# Designing a nanobody against a DUF1653 protein

Our target was a DUF1653 domain-containing protein from the Terrabacteria group of bacteria, possibly one domain of a longer chain. The site was a stretch of β-strands, mixing hydrophobic and charged side chains, together with the adjoining loops.

Target sequence: MREIEENKTYRHFKGNVYKVLFIGNDSEKTDENGNPVKVVIYKSNHDGKIWVRPYDNFISKVDKEKYPSAEQEYRFEMVD

Starting nanobody: QVQLVESGGGLVQAGGSLRLSCTASGRTSSILIMAWFRQAPGKERDRVSAILIDGKFTWYHDSVKGRFTISRDNAKNTVYLQMNSLKPEDTAVYYCAALAEDASSPFSVLYYWGQGTQVTVSS

Predicted structure:
Amino acid sequence: MREIEENKTYRHFKGNVYKVLFIGNDSEKTDENGNPVKVVIYKSNHDGKIWVRPYDNFISKVDKEKYPSAEQEYRFEMVD
Amino acid sequence: QVQLVESGGGLVQAGGSLRLSCTASGRTSSILIMAWFRQAPGKERDRVSAILIDGKFTWYHDSVKGRFTISRDNAKNTVYLQMNSLKPEDTAVYYCAALAEDASSPFSVLYYWGQGTQVTVSS
Repeated sequence: MREIEENKTYRHFKGNVYKVLFIGNDSEKTDENGNPVKVVIYKSNHDGKIWVRPYDNFISKVDKEKYPSAEQEYRFEMVD
Repeated sequence: QVQLVESGGGLVQAGGSLRLSCTASGRTSSILIMAWFRQAPGKERDRVSAILIDGKFTWYHDSVKGRFTISRDNAKNTVYLQMNSLKPEDTAVYYCAALAEDASSPFSVLYYWGQGTQVTVSS
């Protein structure tokens, strides 16, 4: 499937850009298979805030029922 | 500007353990991620492990999962790498690194590096 690259810039489908800082694991949460929950840690280029999101959500597609005019297929797409 | 000082390296027999320490000073509030890299002779520098500064999110290279543990002491600006079940292929210079906000541009990040500490695992 899609692979997310650290140190690359991604555009959210609403227009803001983010830098993926690192891909890691939650030290306190596990999935149904006993594996640590995988997360993406990223930094907003517009306000500098640090965000954490589950990897599966980060790589997911735009909900076109909610956002039918969205031009991007994926919620985050690499721009560099 | 961030300064990093490593300690804890040395010579150990295969199967043994070592604990590396890295203490940060200077603009430590700008640090977002602490990491350990290693470089063996004739090889490129590879990331071994990383931890988000809040301590809740970690990463491990597949070659060290289950054997190495990264942790952070919030009170001392110190990150540790506990290395268990050491193998000769773990022999390398280990570098502490910090990814921090640039003082002149808080939307930019850059790495700061320690001087490195030698780990040698004999068979």

Every structure and every verdict on binding came from computation, and nothing was measured. Residues are numbered sequentially along each chain, without an antibody numbering scheme.

At the start, the nanobody's CDR1 and CDR2 covered the target's Leu21, Phe22, Ile41 and Ile50, while CDR3 reached target Lys43 and the loop beyond it. Each variant was made from the best design so far, the parent sequence, and compared with it. All substitutions were in the nanobody.

## 1. Val109 to Ala

We began in CDR3, where Val109 rested against the target's Lys43, and changed it to Ala. Predicted affinity decreased, and the variant had no reliable docking position. Lysine's long hydrocarbon stem offers a packing surface, which alanine may have been too short to reach.

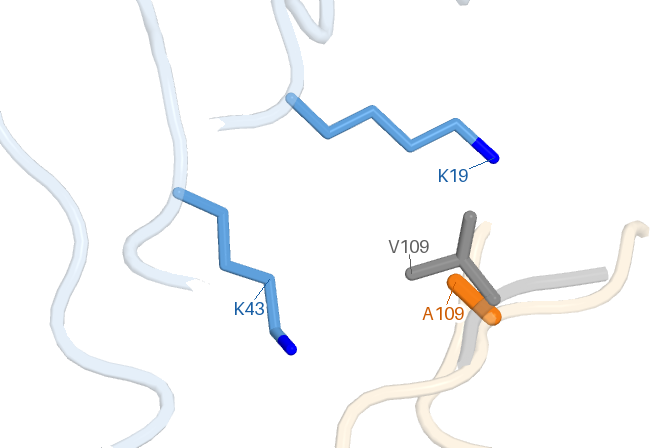
Val109 to Ala near target Lys19 and Lys43, with the old side chain gray, the new one orange and target residues blue. These views use one predicted model apiece and draw its polar contacts as dashes; a bond that most other predictions lack is treated as absent in the text.

## 2. Ala50 to Leu

Ala50, in CDR2, lay against target Phe22 and became Leu. This was a poorer predicted binder, with an uncertain placement. Leucine often suits an aromatic neighbor, but there was probably little room for it here.

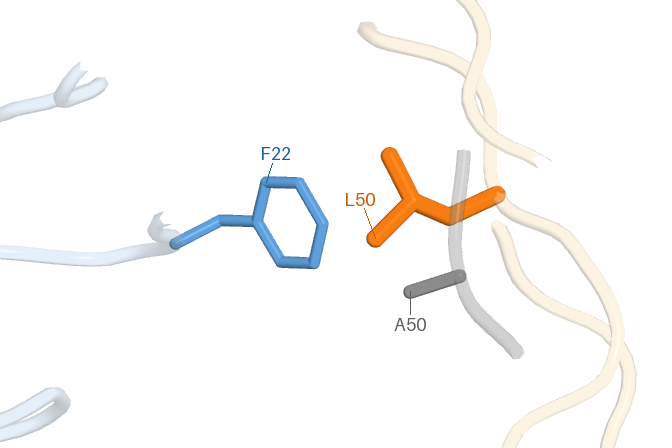
Ala50 to Leu beside target Phe22.

## 3. Glu101 to Gln

Glu101 in CDR3 formed a salt bridge with target Lys43. Changing it to Gln kept the shape and removed the charge. The calculation disfavored this. Glutamine still leaned on Lys43 without the salt bridge, although that loss may not have been the whole explanation.

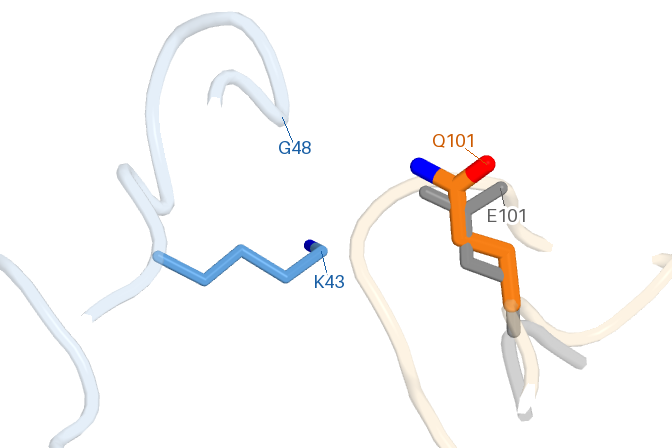
Glu101 to Gln with target Lys43 and Gly48.

## 4. Ile33 to Gln, Ala50 to Ile, Thr58 to Ser

Ile33 in CDR1 touched target Leu21 and Phe22, Ala50 also met Phe22, and Thr58 in CDR2 made a backbone hydrogen bond with target Asn25. They became Gln, Ile and Ser, respectively. The modelled interface deteriorated sharply, leaving no trustworthy arrangement. A polar group on the hydrophobic patch or crowding at position 50 could have been responsible.

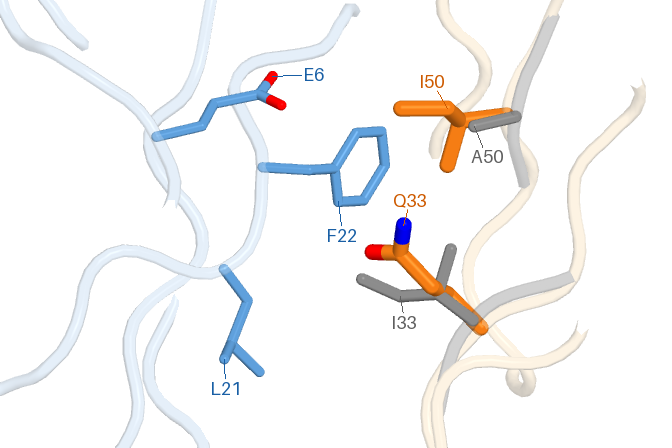
Ile33 to Gln and Ala50 to Ile, overlaid on the parent's pose, with target Glu6, Leu21 and Phe22.

## 5. Gly55 to Ala, Phe57 to Trp, Pro106 to Lys

In CDR2, Gly55 grazed target Ser27, and Phe57 sat among target Asp26, Val39, Ile41 and Val52. In CDR3, Pro106 hydrogen-bonded through its backbone to target Lys43. Changing them to Ala, Trp and Lys was predicted to be harmful, and the complex became uncertain. Tryptophan may have been too bulky, or replacing glycine and proline may have reshaped the loops.

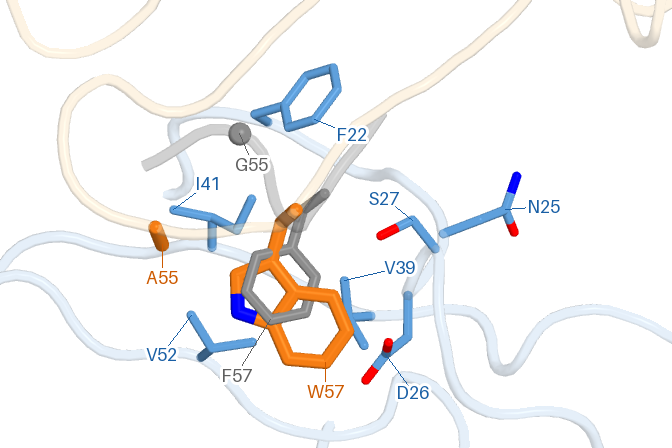
Phe57 to Trp and Gly55 to Ala near target Asp26, Ser27, Val39, Ile41 and Val52.

## 6. Val109 to Gln

Next, Val109, the neighbor of target Lys43, became the longer, polar Gln. Predicted affinity fell, and no dependable binding geometry emerged. Taken with the alanine result, this suggested that valine's compact, branched shape suited the spot.

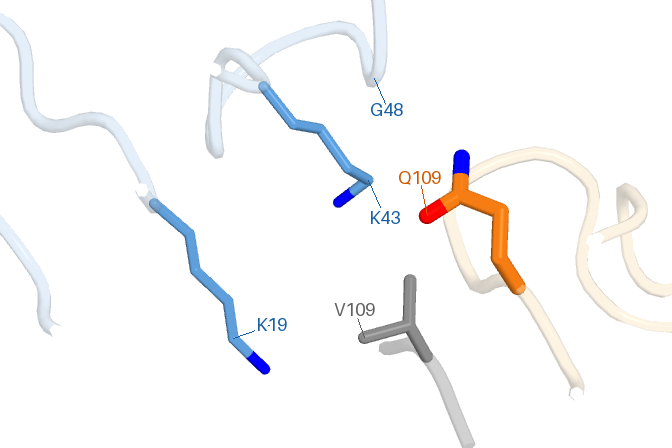
Val109 to Gln with target Lys19, Lys43 and Gly48.

## 7. Ile33 to Val

Ile33, lying on target Leu21 and Phe22, lost one carbon to become Val. The variant was a better predicted binder and became the parent sequence.

Valine kept only the Phe22 contact. However, the nanobody's Leu32 gained target Leu21 and Lys43, and Glu101 added packing against Lys43, while Phe57 lost target Ile41. The smaller side chain may have let its neighbors settle closer.

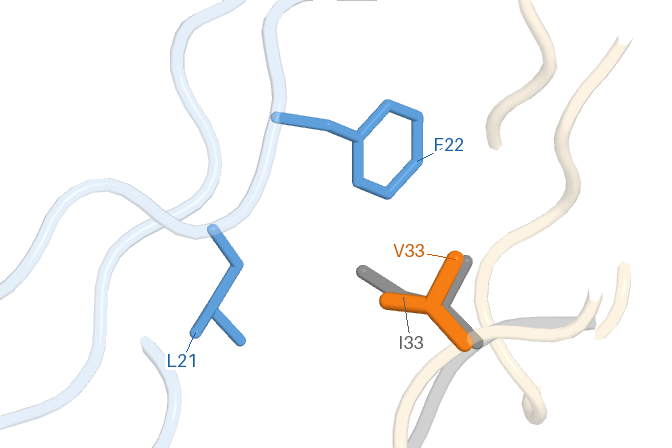
Ile33 to Val beside target Leu21 and Phe22.

## 8. Leu32 to Ile, Leu52 to Val, Gly55 to Tyr

Leu32 in CDR1 now touched target Leu21, Lys43 and Ile50. Leu52 in CDR2 covered target Phe22 and Ile41, and Gly55 brushed target Ser27. Replacing them with Ile, Val and Tyr gave a poorer predicted binder.

Ile32 lost Lys43, Val52 lost Ile41, and Tyr55 only skimmed the target's Val52. The nanobody's Lys56 and Phe57 gained contacts, but these apparently did not compensate.

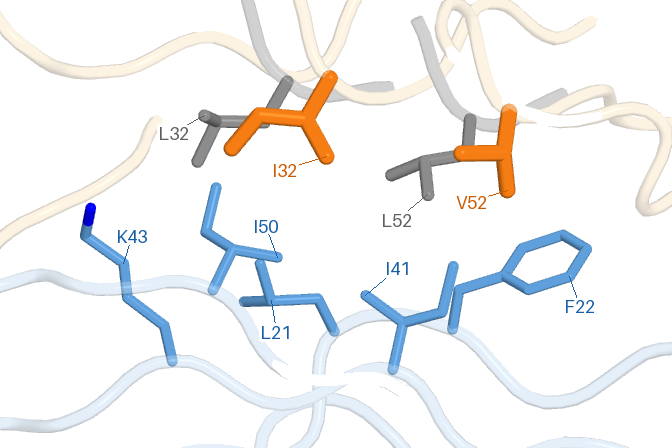
Leu32 to Ile and Leu52 to Val with target Leu21, Phe22, Ile41, Lys43 and Ile50.

## 9. Leu32 to Glu, Phe57 to Asn, Phe107 to Tyr

Leu32, by target Leu21, Lys43 and Ile50, became Glu. Phe57, on target Asp26, Val39 and Val52, became Asn. Phe107 in CDR3, along the target's Asn45 to Gly48 loop, became Tyr. The calculation strongly disfavored this variant and could not place it reliably. Losing the ring at 57 was one plausible cause among three.

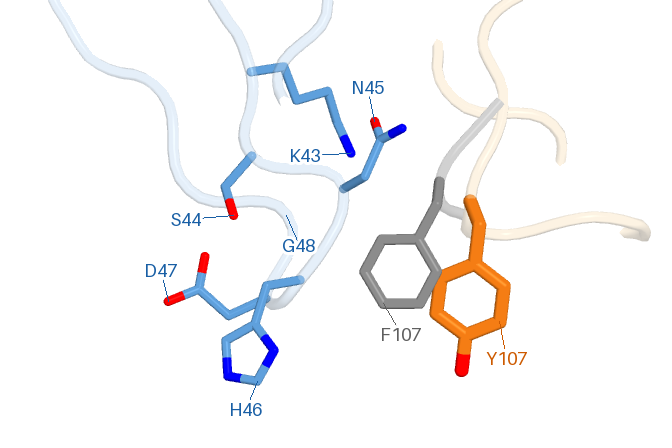
Phe107 to Tyr, overlaid on the parent's pose, with target Lys43 through Gly48.

## 10. Leu52 to Phe, Phe57 to Lys, Pro106 to Thr

Here Leu52, on target Phe22 and Ile41, grew to Phe. Phe57, on target Asp26, Val39 and Val52, became Lys, and Pro106, backbone-bonded to target Lys43, became Thr. Predicted affinity decreased greatly, and the pose was unresolved. Crowding at 52 or a charge beside the target's valines may have contributed.

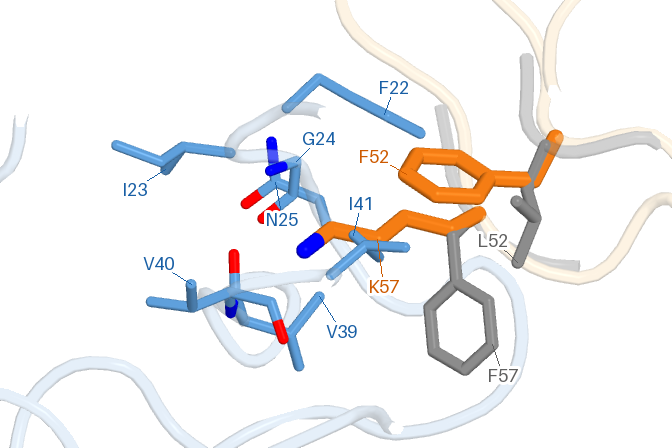
Phe57 to Lys and Leu52 to Phe, overlaid on the parent's pose, near target Phe22, Asn25, Val39 and Ile41.

## 11. Leu32 to Tyr, Leu52 to Val, Phe107 to Gly

Leu32, against target Leu21, Lys43 and Ile50, became Tyr. Leu52, against target Phe22 and Ile41, became Val, and Phe107, on the target's Asn45 to Gly48 loop, became Gly. This was a far poorer predicted binder, with no convincing pose. Two packing side chains had shrunk while another grew, so the blame could not be divided.

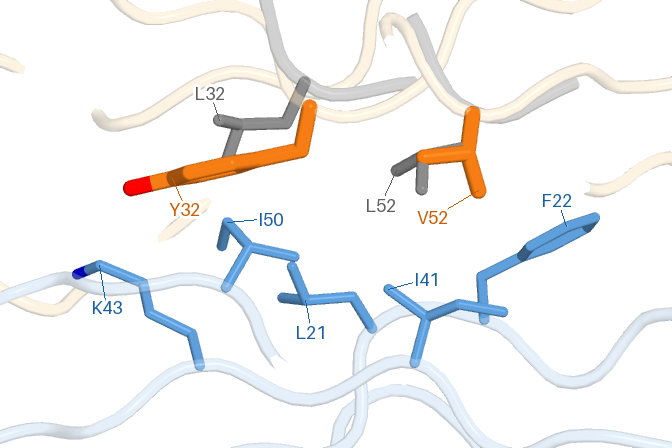
Leu32 to Tyr and Leu52 to Val among target Leu21, Phe22, Ile41, Lys43 and Ile50.

## 12. Leu52 to Ala

Leu52, spanning target Phe22 and Ile41, was changed on its own to Ala. The modelled interface deteriorated severely, and the nanobody's position became uncertain. A lone methyl group probably left a gap over the hydrophobic strands.

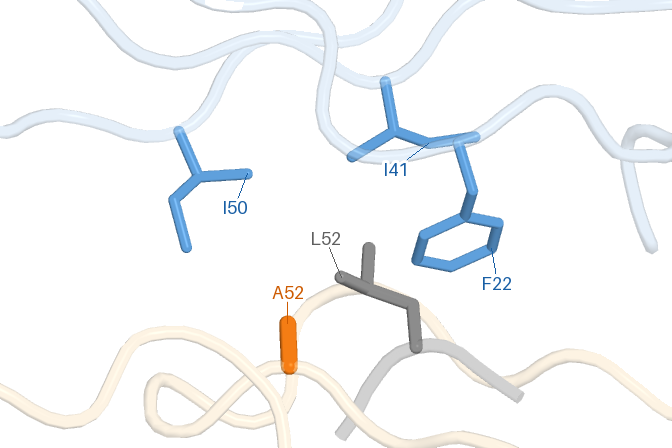
Leu52 to Ala with target Phe22, Ile41 and Ile50.

## 13. Glu101 to Thr

Glu101, which both packed against target Lys43 and paired with its charge, became Thr. This was predicted to be harmless, and the parent sequence stayed.

Threonine hardly reached Lys43, while the nanobody's Phe57 regained target Ile41. The salt bridge thus seemed dispensable in this parent. The contacts did not explain why threonine was tolerated when glutamine, in the earlier parent, was not.

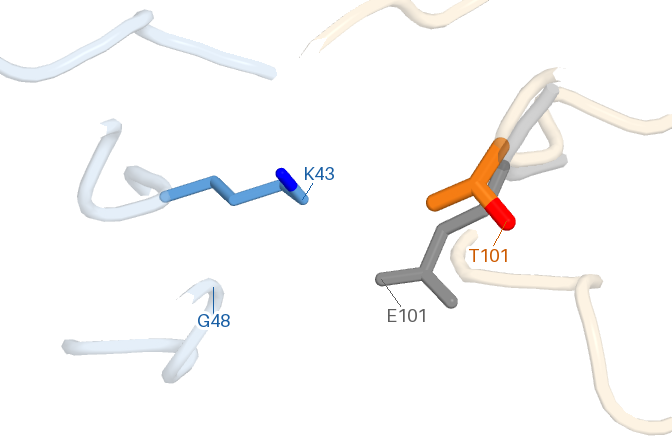
Glu101 to Thr near target Lys43 and Gly48.

## 14. Lys56 to Pro

Lys56 in CDR2 held target Ser27 through backbone hydrogen bonds and was replaced by Pro. Predicted affinity increased, and this substitution was carried forward.

Proline preserved those bonds and added packing against target Glu28, while Phe57 recovered target Ile41. Its ring restricts the backbone and may have steadied the loop in a suitable shape.

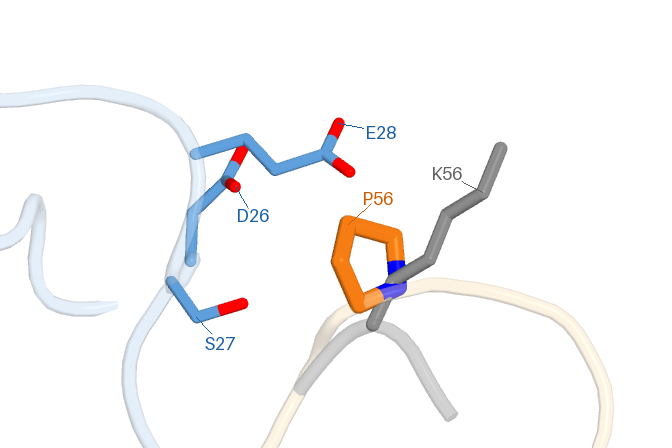
Lys56 to Pro beside target Asp26, Ser27 and Glu28.

## 15. Leu32 to Asp, Phe57 to Tyr, Asp102 to Ser

Leu32 touched target Leu21, Lys43 and Ile50, Phe57 touched target Asp26, Ile41 and Val52, and Asp102 in CDR3 had no stable partner. They became Asp, Tyr and Ser. The calculation favored the combination, which became the parent sequence.

Asp32 gave up Leu21 but kept Ile50 and formed a salt bridge with Lys43. Tyr57 retained the ring's contacts and added target Val39. Ser102 remained unengaged, and Pro106 lost its hydrogen bond to Lys43. Both the charge pair and the wider packing could have helped, but no substitution was tested alone.

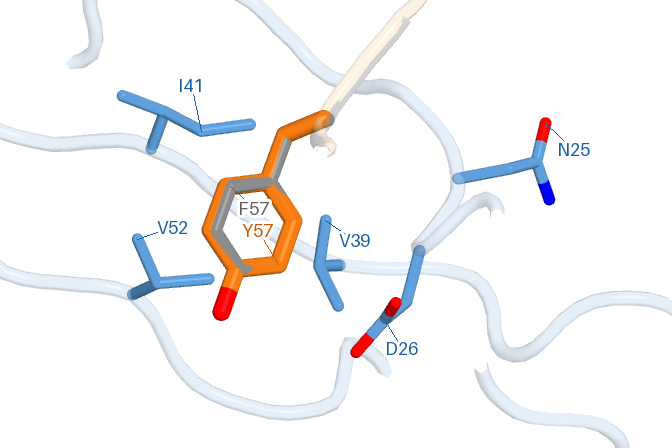
Phe57 to Tyr with target Asn25, Asp26, Val39, Ile41 and Val52.

## 16. Asp54 to Ser

Asp54 in CDR2 had no lasting contact with the target and became Ser. Predicted affinity was essentially unchanged, so the parent sequence was retained. Serine made no steady contact either, consistent with a position outside the interface.

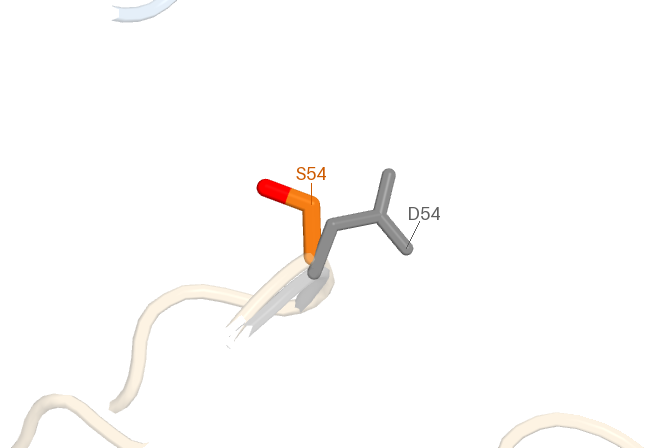
Asp54 to Ser, with no target residue close enough to draw.

## 17. Phe107 to Pro

Phe107, lying along target Asn45, His46, Asp47 and Gly48, became Pro. The modelled interface deteriorated.

Proline made no steady contact, and Glu101 and Val109 lost their packing on target Lys43. Asp32 gained packing, and Val109 found a backbone hydrogen bond to target Lys19. These gains apparently could not replace a broad ring against the loop.

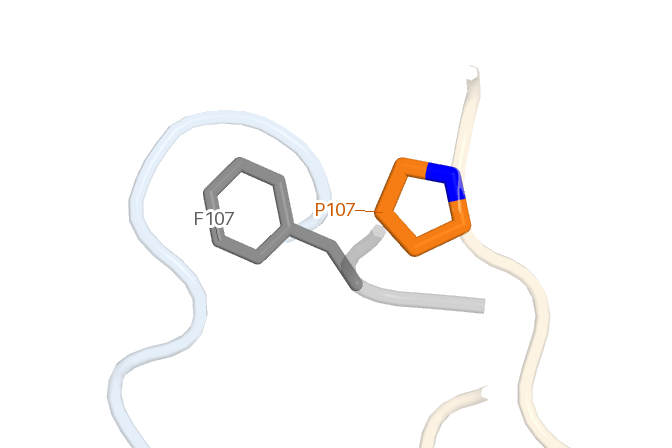
Phe107 to Pro, with the old binder overlaid on the new pose and no target residue close enough to draw.

## 18. Leu52 to Val

Leu52, by now touching target Phe22, Ile41 and Ile50, was shortened to Val. This was predicted to be very harmful, and no credible pose remained. As with alanine, the likely problem was reach, since hydrophobic character alone did not suffice.

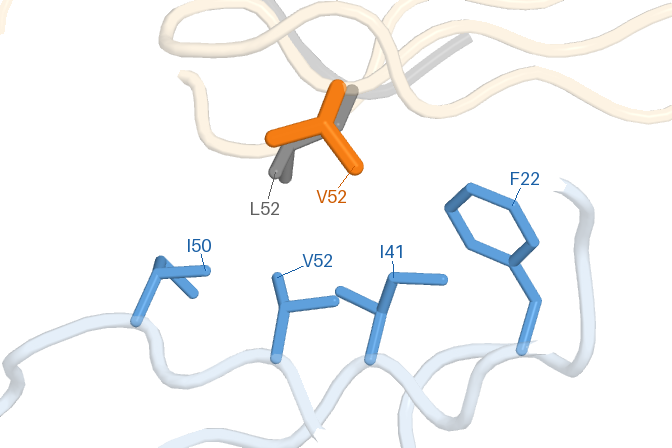
The nanobody's Leu52 to Val with target Phe22, Ile41, Ile50 and Val52.

## What this target wants from a binder

The best design was variant 15, carrying Asp32, Val33, Pro56, Tyr57 and Ser102. It was a far better predicted binder than the start, with a confidently modelled interface.

Final nanobody: QVQLVESGGGLVQAGGSLRLSCTASGRTSSIDVMAWFRQAPGKERDRVSAILIDGPYTWYHDSVKGRFTISRDNAKNTVYLQMNSLKPEDTAVYYCAALAESASSPFSVLYYWGQGTQVTVSS

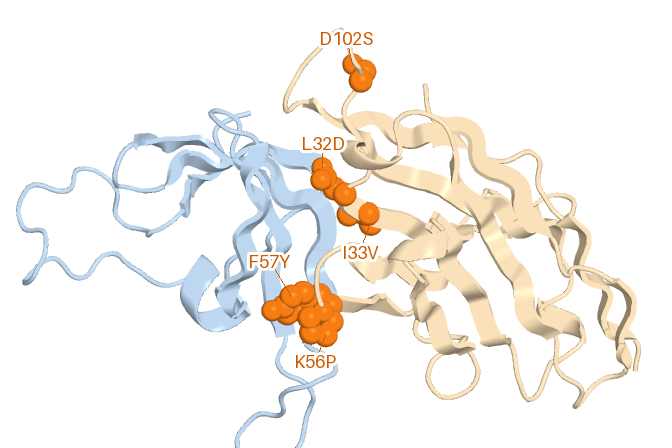
The final complex, with the target pale blue, the nanobody pale orange and side chains that differ from the start as orange spheres.

The predictions favored closely fitted hydrophobic side chains over the target's strands: leucine at nanobody position 52 against Phe22, Ile41 and Ile50, valine at 33, and a small residue at 50. Proline at 56 and an aromatic ring at 57 suited the region around target Asp26 to Glu28, where the nanobody's backbone also supplied hydrogen bonds. Nanobody Trp59 on target Phe22 and Arg47 paired with target Glu6 persisted but were never varied.

Around target Lys43, the best model placed Asp32, Glu101 and Val109, although Asp32 was never isolated and position 101 tolerated threonine. Phe107 covered the neighboring target loop.

The calculations argued against shortening Leu52, enlarging Ala50, removing the ring at 107, placing glutamine at 101, or exchanging Val109 for alanine or glutamine. At this site, the size and shape of a side chain appeared to matter as much as its chemistry.